A phenylalanine juts from a helix of the target, a response regulator receiver domain-containing protein from Maribacter. With nearby isoleucines and a tyrosine, it forms a greasy patch bordered by charged residues. The binder was a 119-residue nanobody, numbered sequentially along its chain. All structures and binding outcomes here came from computation, not from measurement.

Target: MIQTIAIIDDDDIYRFASKRIINATNRTKNIQTYSNGEKAINFFEENLGHPHNLPDIIFLDLNMPIIDGWQFLDMFKLLKPKINKNIPIYIFSSSINPDDLIASKQIEEVSNYLVKPITEEKFLNIIDNLEIS

Starting nanobody: EVQLVESGGGLVQPGGSLRLSCAASGRSISIYDVGWFRQAPGQEREFVALITSSGGSTDYSDSAKGRFTISRDNAKNTVYLQMNSLKPEDTGVYFCAAFNFAPELESYWGQGTQVTVSS

Structure prediction before any mutation:
């Protein structure tokens, strides 16, 4: 059981549909959604002293307006030393882009790069790997 | 490949009713989940109602429950949103969206129809 998952994606349908899929698994208690990286970063900054309010996993889209996924990762890297828990980030992309795949592997905070959409199978694989006992 | 056109919006007094239509062309709407979303000025687009392709099950936002009913007429290739007991807070542009996840995410939006509830 994961307490909190964050979905950061500018696509209203994708955020809605992803939330439905994840909730149907009954493997998380709370799902935060953000339509852009700025809103997500602002919430995280406001909650640095309250790690229970911060997500345990982030699902991140790269192509977003205002603050794209790469800019979000840069800003998150600056916040990470102030956050008192590990928050793995999984990138979900609509396209196969070898340059983005290579770039994502250079980023310590990124645990994997996956193709959209999130599915029950992809989600359960992520959760089961994190719950290795 | 699917084009969606909303209609049925307008100006209505509080407590009134409207029926929105989402007419699809290009492909059958029967293979898609269809949702209604709305957007007030300066606000993010929010979920209102959903009807699934399989079995036609429905879901509603807390604000829509008990007042709004989504339905599907596959013979007319159309999805409806019956809105009763309208409140000023329901004012906004209403969009229908059709989507499914197989094999990749397909999603299509309509252009939106204005609903204004004013006293």
């Amino acid at each position: 059981m994961i307490q909190t998952i964050a979905i950061i994606d500018d696509d209203d349908i994708y955020r809605f549909a992803s939330k439905r899929i994840i909730n149907a698994t009954n493997r998380t208690k709370n799902i935060q959604t953000y339509s852009n990286g700025e809103k997500a970063i602002n919430f995280f900054e406001e909650n640095l002293g309250h790690p229970h309010n911060l997500p345990d996993i982030i699902f991140l889209d790269l192509n977003m307006p205002i603050i794209d996924g790469w800019q979000f990762l840069d800003m998150f890297k600056l916040l990470k030393p102030k956050i008192n828990k590990n928050i793995p980030i999984y990138i979900f992309s609509s396209s196969i882009n070898p340059d983005d795949l290579i770039a994502s592997k250079q980023i310590e905070e990124v645990s994997n790069y996956l193709v959209k959409p999130i599915t029950e199978e992809k989600f359960l694989n992520i959760i089961d790997n994190l719950e290795i006992s | 490949e699917v084009q969606l056109v909303e209609s049925g919006g307008g100006l209505v007094q509080p407590g009134g009713s409207l029926r929105l239509s989402c007419a699809a062309s290009g492909r059958s709407i029967s293979i898609y989940d269809v949702g209604w979303f709305r957007q007030a000025p300066g606000q993010e687009r929010e979920f209102v109602a959903l009807i699934t392709s399989s079995g036609g099950s429905t879901d509603y936002s807390d604000s829509a429950k008990g007042r709004f009913t989504i339905s599907r007429d596959n013979a007319k290739n159309t999805v409806y949103l019956q809105m009763n007991s309208l409140k000023p807070e329901d004012t906004g542009v209403y969009f229908c969206a059709a989507f499914n996840f197989a094999p990749e995410l397909e999603s299509y939006w309509g252009q939106g129809t204005q609903v204004t509830v004013s006293s």

The nanobody's framework residues Phe37, Phe47 and Trp109 covered the target's Ile13 and Phe16, while its Glu44 and Arg45 paired with the target's Lys39 and Asp12. Its CDR3 loop reached along the helix and across to the target's Pro117.

The first design made two CDR2 changes, T52A and D59P, where both original residues grazed the target's Arg20. Together they were predicted to diminish binding sharply. No reliable pose emerged; proline may have strained the backbone, and it removed a negative charge near the arginine.

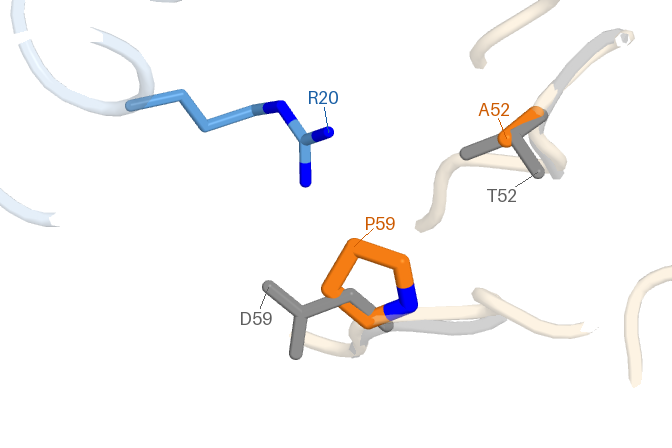
T52A and D59P overlaid on the earlier pose near Arg20, with old side chains gray, new ones orange and target residues blue. Here and below, any dashes link polar atoms that lie close in one sampled model; some don't hold up in repeat predictions, and the text doesn't count them.

Next came L50W in CDR2 and S107E in CDR3. Leu50 had rested on the target's Phe16 and Arg20, and Ser107 on its Ile13. The predicted loss was large, with no dependable placement. Tryptophan may have been too bulky, or glutamate too polar beside an isoleucine.

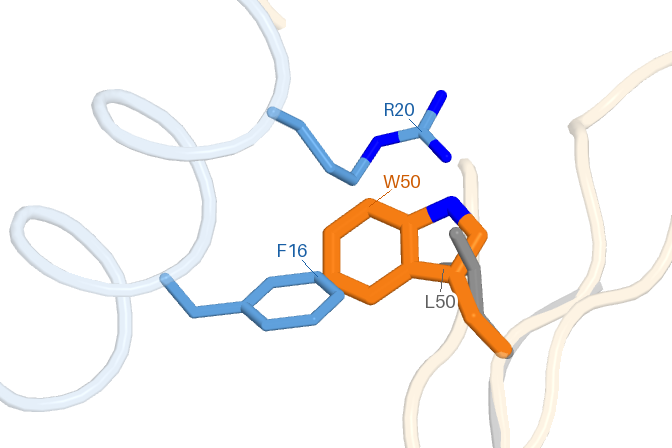
L50W overlaid on the earlier pose, with the target's Phe16 and Arg20.

F101E and S107L replaced a CDR3 ring lying against the target's Ala17, Ile21 and Pro117, along with that same serine. Predicted binding fell steeply, and the complex was left uncertain. Burying a charge among nonpolar side chains was one plausible cost.

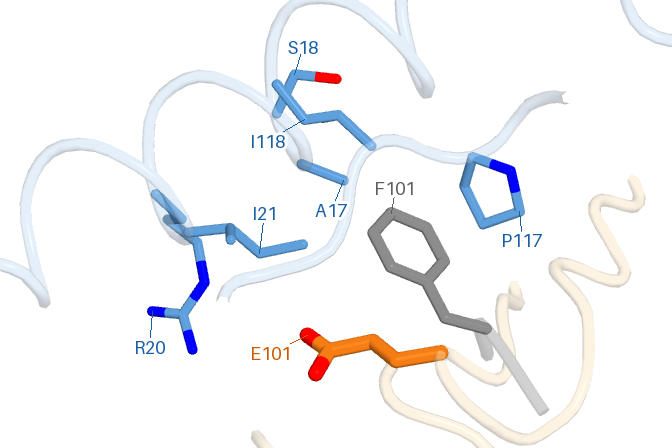
F101E overlaid on the earlier pose, near the target's Ala17, Ile21 and Pro117.

Another design changed that ring with F101M and added E104K, where glutamate had brushed the target's Pro117. The pair was predicted to boost binding greatly and became the working design. Met101 kept the ring's partners and added the target's Tyr14, while Lys104 made no lasting contact. Flexible methionine may have fitted the hollow better, though the charge reversal could also have mattered.

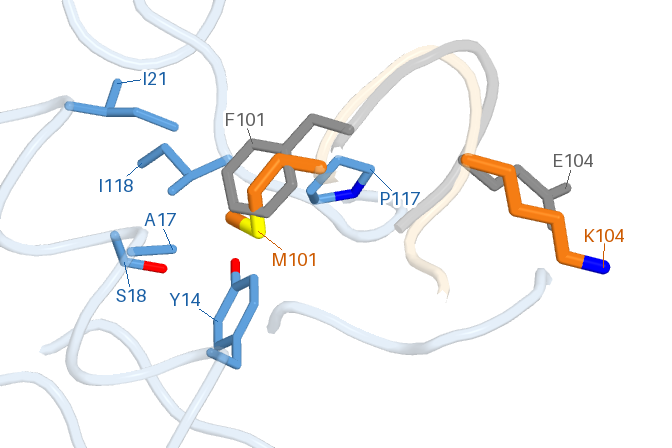
F101M and E104K, with the target's Tyr14, Ala17, Ile21 and Pro117.

L50S and A97S put serines in place of the leucine on the target's Phe16 and Arg20 and a CDR3 alanine on its Ile13. A large predicted loss followed. Both serines kept those neighbors, and Ser50 hydrogen-bonded to Arg20, but the working design's salt bridges from Glu44 to the target's Arg15 and from Asp59 to Arg20 disappeared. Small polar groups probably covered this greasy surface poorly.

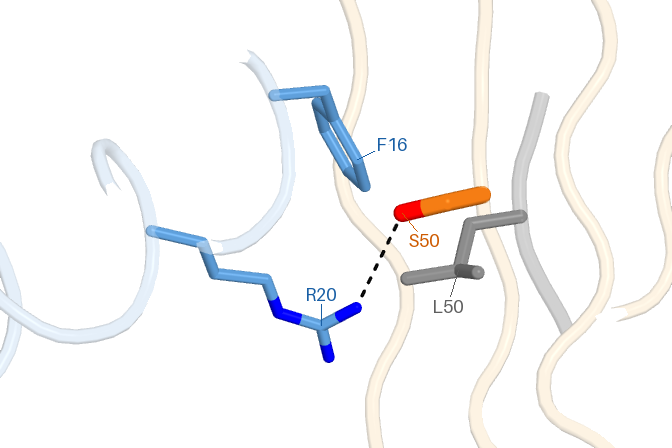
L50S beside the target's Phe16 and Arg20.

In CDR3, F99Y altered a ring packed against the target's Ile13 and Phe16, and P103K replaced a proline skimming its Pro117. These were predicted to diminish binding severely. Without a credible pose the cause was unclear, but a buried hydroxyl or a loosened loop could have contributed.

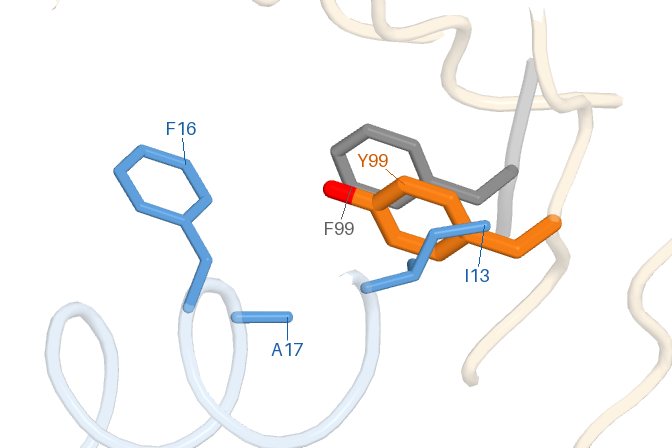
F99Y with the target's Ile13, Phe16 and Ala17.

L50V and M101G shortened the leucine on the target's Phe16 and Arg20 and the methionine spanning its Tyr14, Ala17, Ile21 and Pro117. The predicted loss was heavy, and the nanobody found no convincing position. Trimming both probably left gaps in the interface.

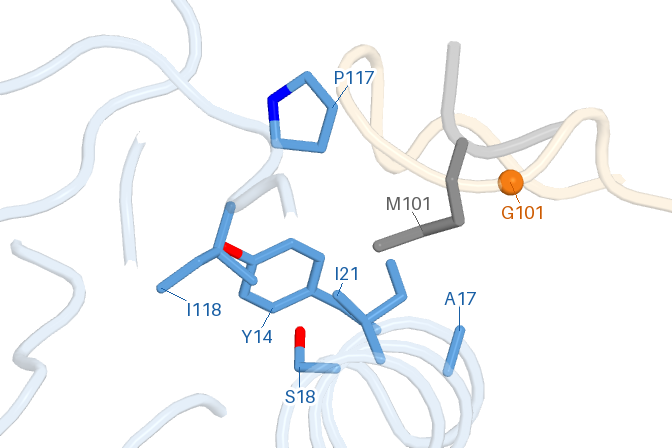
M101G overlaid on the earlier pose, near the target's Tyr14, Ala17, Ile21 and Pro117.

A97F and L105V followed, at CDR3 residues touching the target's Ile13 and Tyr14, respectively. Binding was predicted to diminish greatly, again without a trustworthy pose. Phenylalanine may have crowded Ile13, while valine may have fallen short of Tyr14.

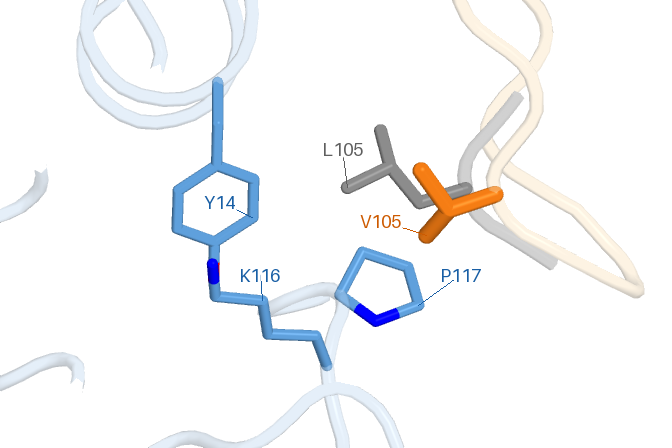
L105V overlaid on the earlier pose, with the target's Tyr14, Lys116 and Pro117.

A102G changed a CDR3 alanine with no steady partner, and S107L revisited the serine on the target's Ile13. The result was a predicted loss. Leu107 still met Ile13, Gly102 grazed Pro117, and the nanobody's Phe99 and Leu105 gained packing. However, its Glu44 lost the target's Arg15 and Ser35, suggesting a shift that sacrificed polar contacts.

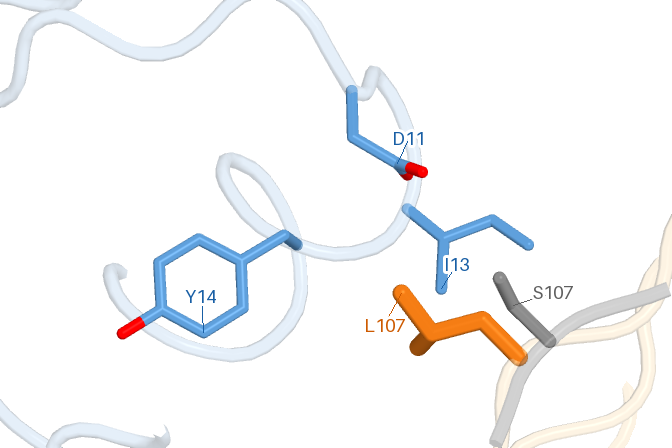
S107L with the target's Asp11, Ile13 and Tyr14.

I29L changed a CDR1 residue away from the interface, while M101F restored the original ring in place of the methionine on the target's Tyr14, Ala17, Ile21 and Pro117. This was predicted to diminish binding. Phe101 touched the same four residues and Leu29 none, so contacts alone offered no explanation. The result fitted a preference for methionine, although I29L could have acted indirectly.

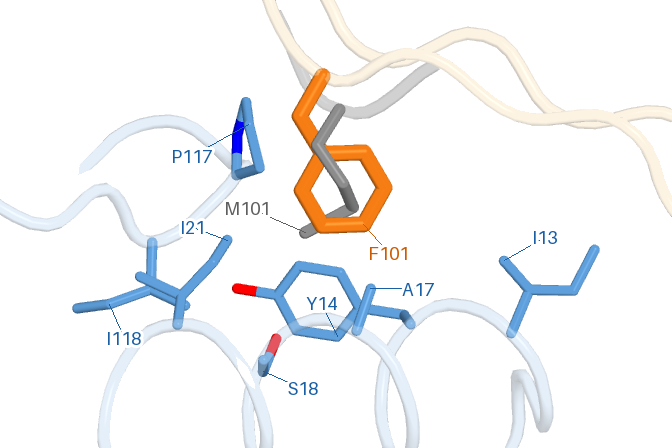
M101F among the target's Tyr14, Ala17, Ile21 and Pro117.

G55D in CDR2 and A102F in CDR3 replaced two residues that lacked steady target contacts. They brought a predicted gain and were carried into the working design. Asp55 stayed clear of the target, but Phe102 settled against its Ile21, Pro117 and Thr119. The nanobody's Met101 also reached the target's Ser18, and its Phe37 regained Ile13. Extending the nonpolar interface was the likeliest explanation, though neither change was tested alone.

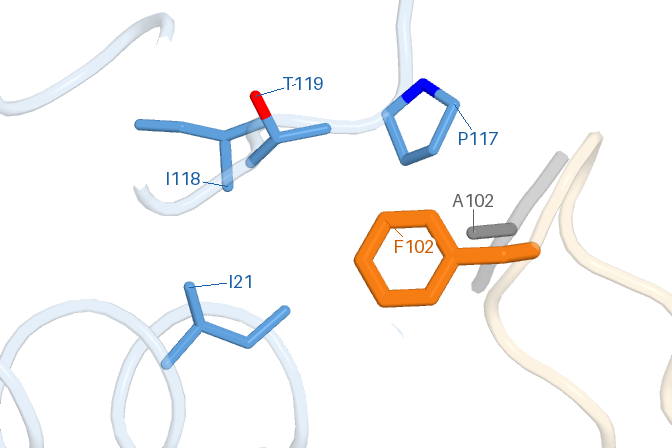
A102F with the target's Ile21, Pro117 and Thr119.

L50S then returned with P103F, replacing the leucine on the target's Phe16 and Arg20 and the proline at the edge of its Pro117. Predicted binding dropped sharply, and no pose was reliable. Thinner cover over Phe16 or an altered CDR3 shape could have been responsible.

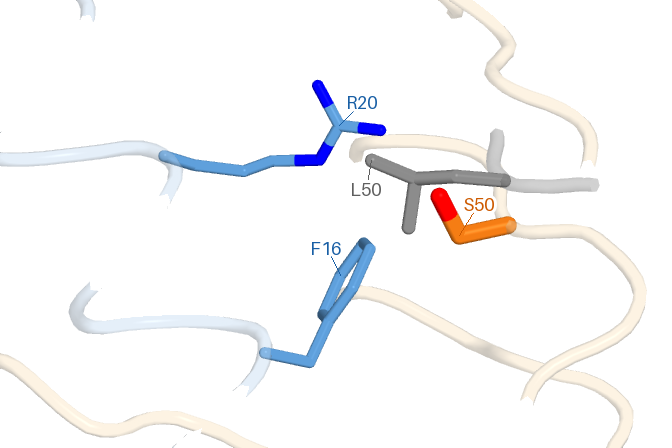
L50S overlaid on the earlier pose, beside the target's Phe16 and Arg20.

F99Y was paired with P103I, again changing the ring on the target's Ile13 and Phe16 and the proline near its Pro117. The predicted loss was large, and the placement uncertain. As before, the hydroxyl's effect could not be separated from removal of the proline.

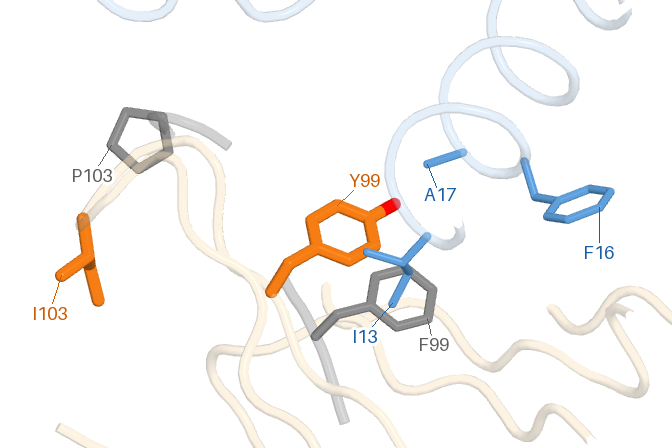
F99Y and P103I overlaid on the earlier pose, with the target's Ile13, Phe16 and Ala17.

S53G replaced a CDR2 serine with no regular partner, and K104G a lysine that now brushed the target's Pro117. The two were predicted to diminish binding greatly. Their own contacts stayed much the same, though the nanobody's Met101 lost the target's Ser18. That hardly explained the drop; glycines may have made the loops too floppy.

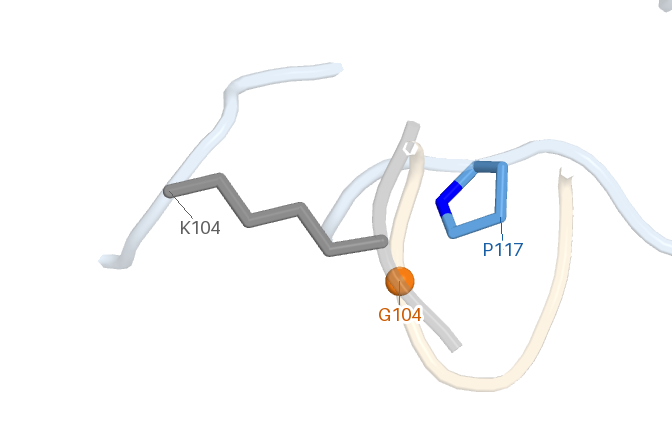
K104G near the target's Pro117.

F99W and P103K enlarged the ring on the target's Ile13 and Phe16 and replaced the proline skimming its Pro117. Another large predicted loss resulted. Trp99 kept both partners and Lys103 grazed the target's Lys116 and Pro117, but the nanobody's Phe37, Glu44 and Met101 lost the target's Ile13, Arg15 and Ser18, respectively. A bigger ring or a reshaped loop may have unseated the binder.

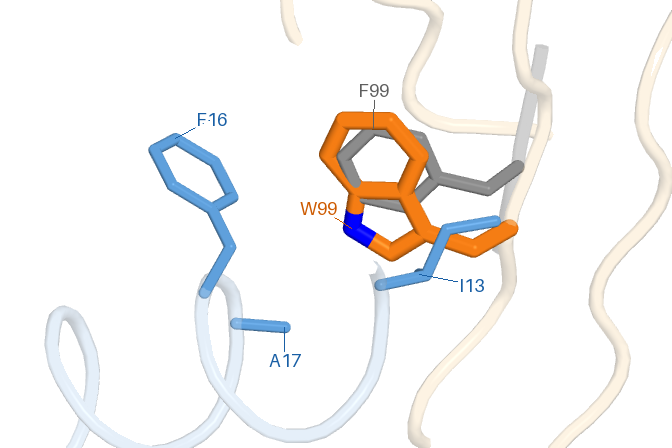
F99W with the target's Ile13, Phe16 and Ala17.

The best design carried G55D, F101M, A102F and E104K, with a large predicted gain over the start and a confidently modelled interface.

Final nanobody: EVQLVESGGGLVQPGGSLRLSCAASGRSISIYDVGWFRQAPGQEREFVALITSSDGSTDYSDSAKGRFTISRDNAKNTVYLQMNSLKPEDTGVYFCAAFNMFPKLESYWGQGTQVTVSS

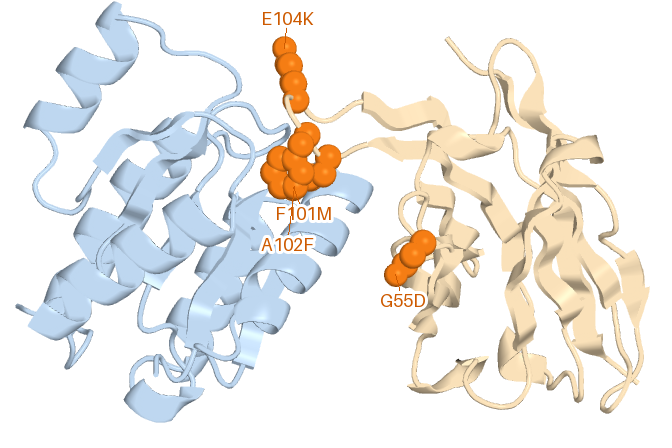
The final complex, with the target pale blue, the nanobody pale orange and changed side chains as orange spheres.

The predictions favored close nonpolar cover of the target's Ile13 and Phe16, shared among the nanobody's Phe37, Phe47, Leu50, Phe99, Leu105 and Trp109. Toward the target's Ile21 and Pro117, they favored flexible methionine at binder position 101 and an aromatic ring at 102. Around the rim, complementary charges paired binder Glu44 with the target's Arg15 and Lys39, Arg45 with its Asp12, and Asp59 with its Arg20.

They disfavored designs that resized Leu50, enlarged Ala97, Phe99 or Ser107, put charge in the greasy patch, replaced Pro103 or added loop glycines. Because changes always came in pairs, these preferences remain inferences about individual positions.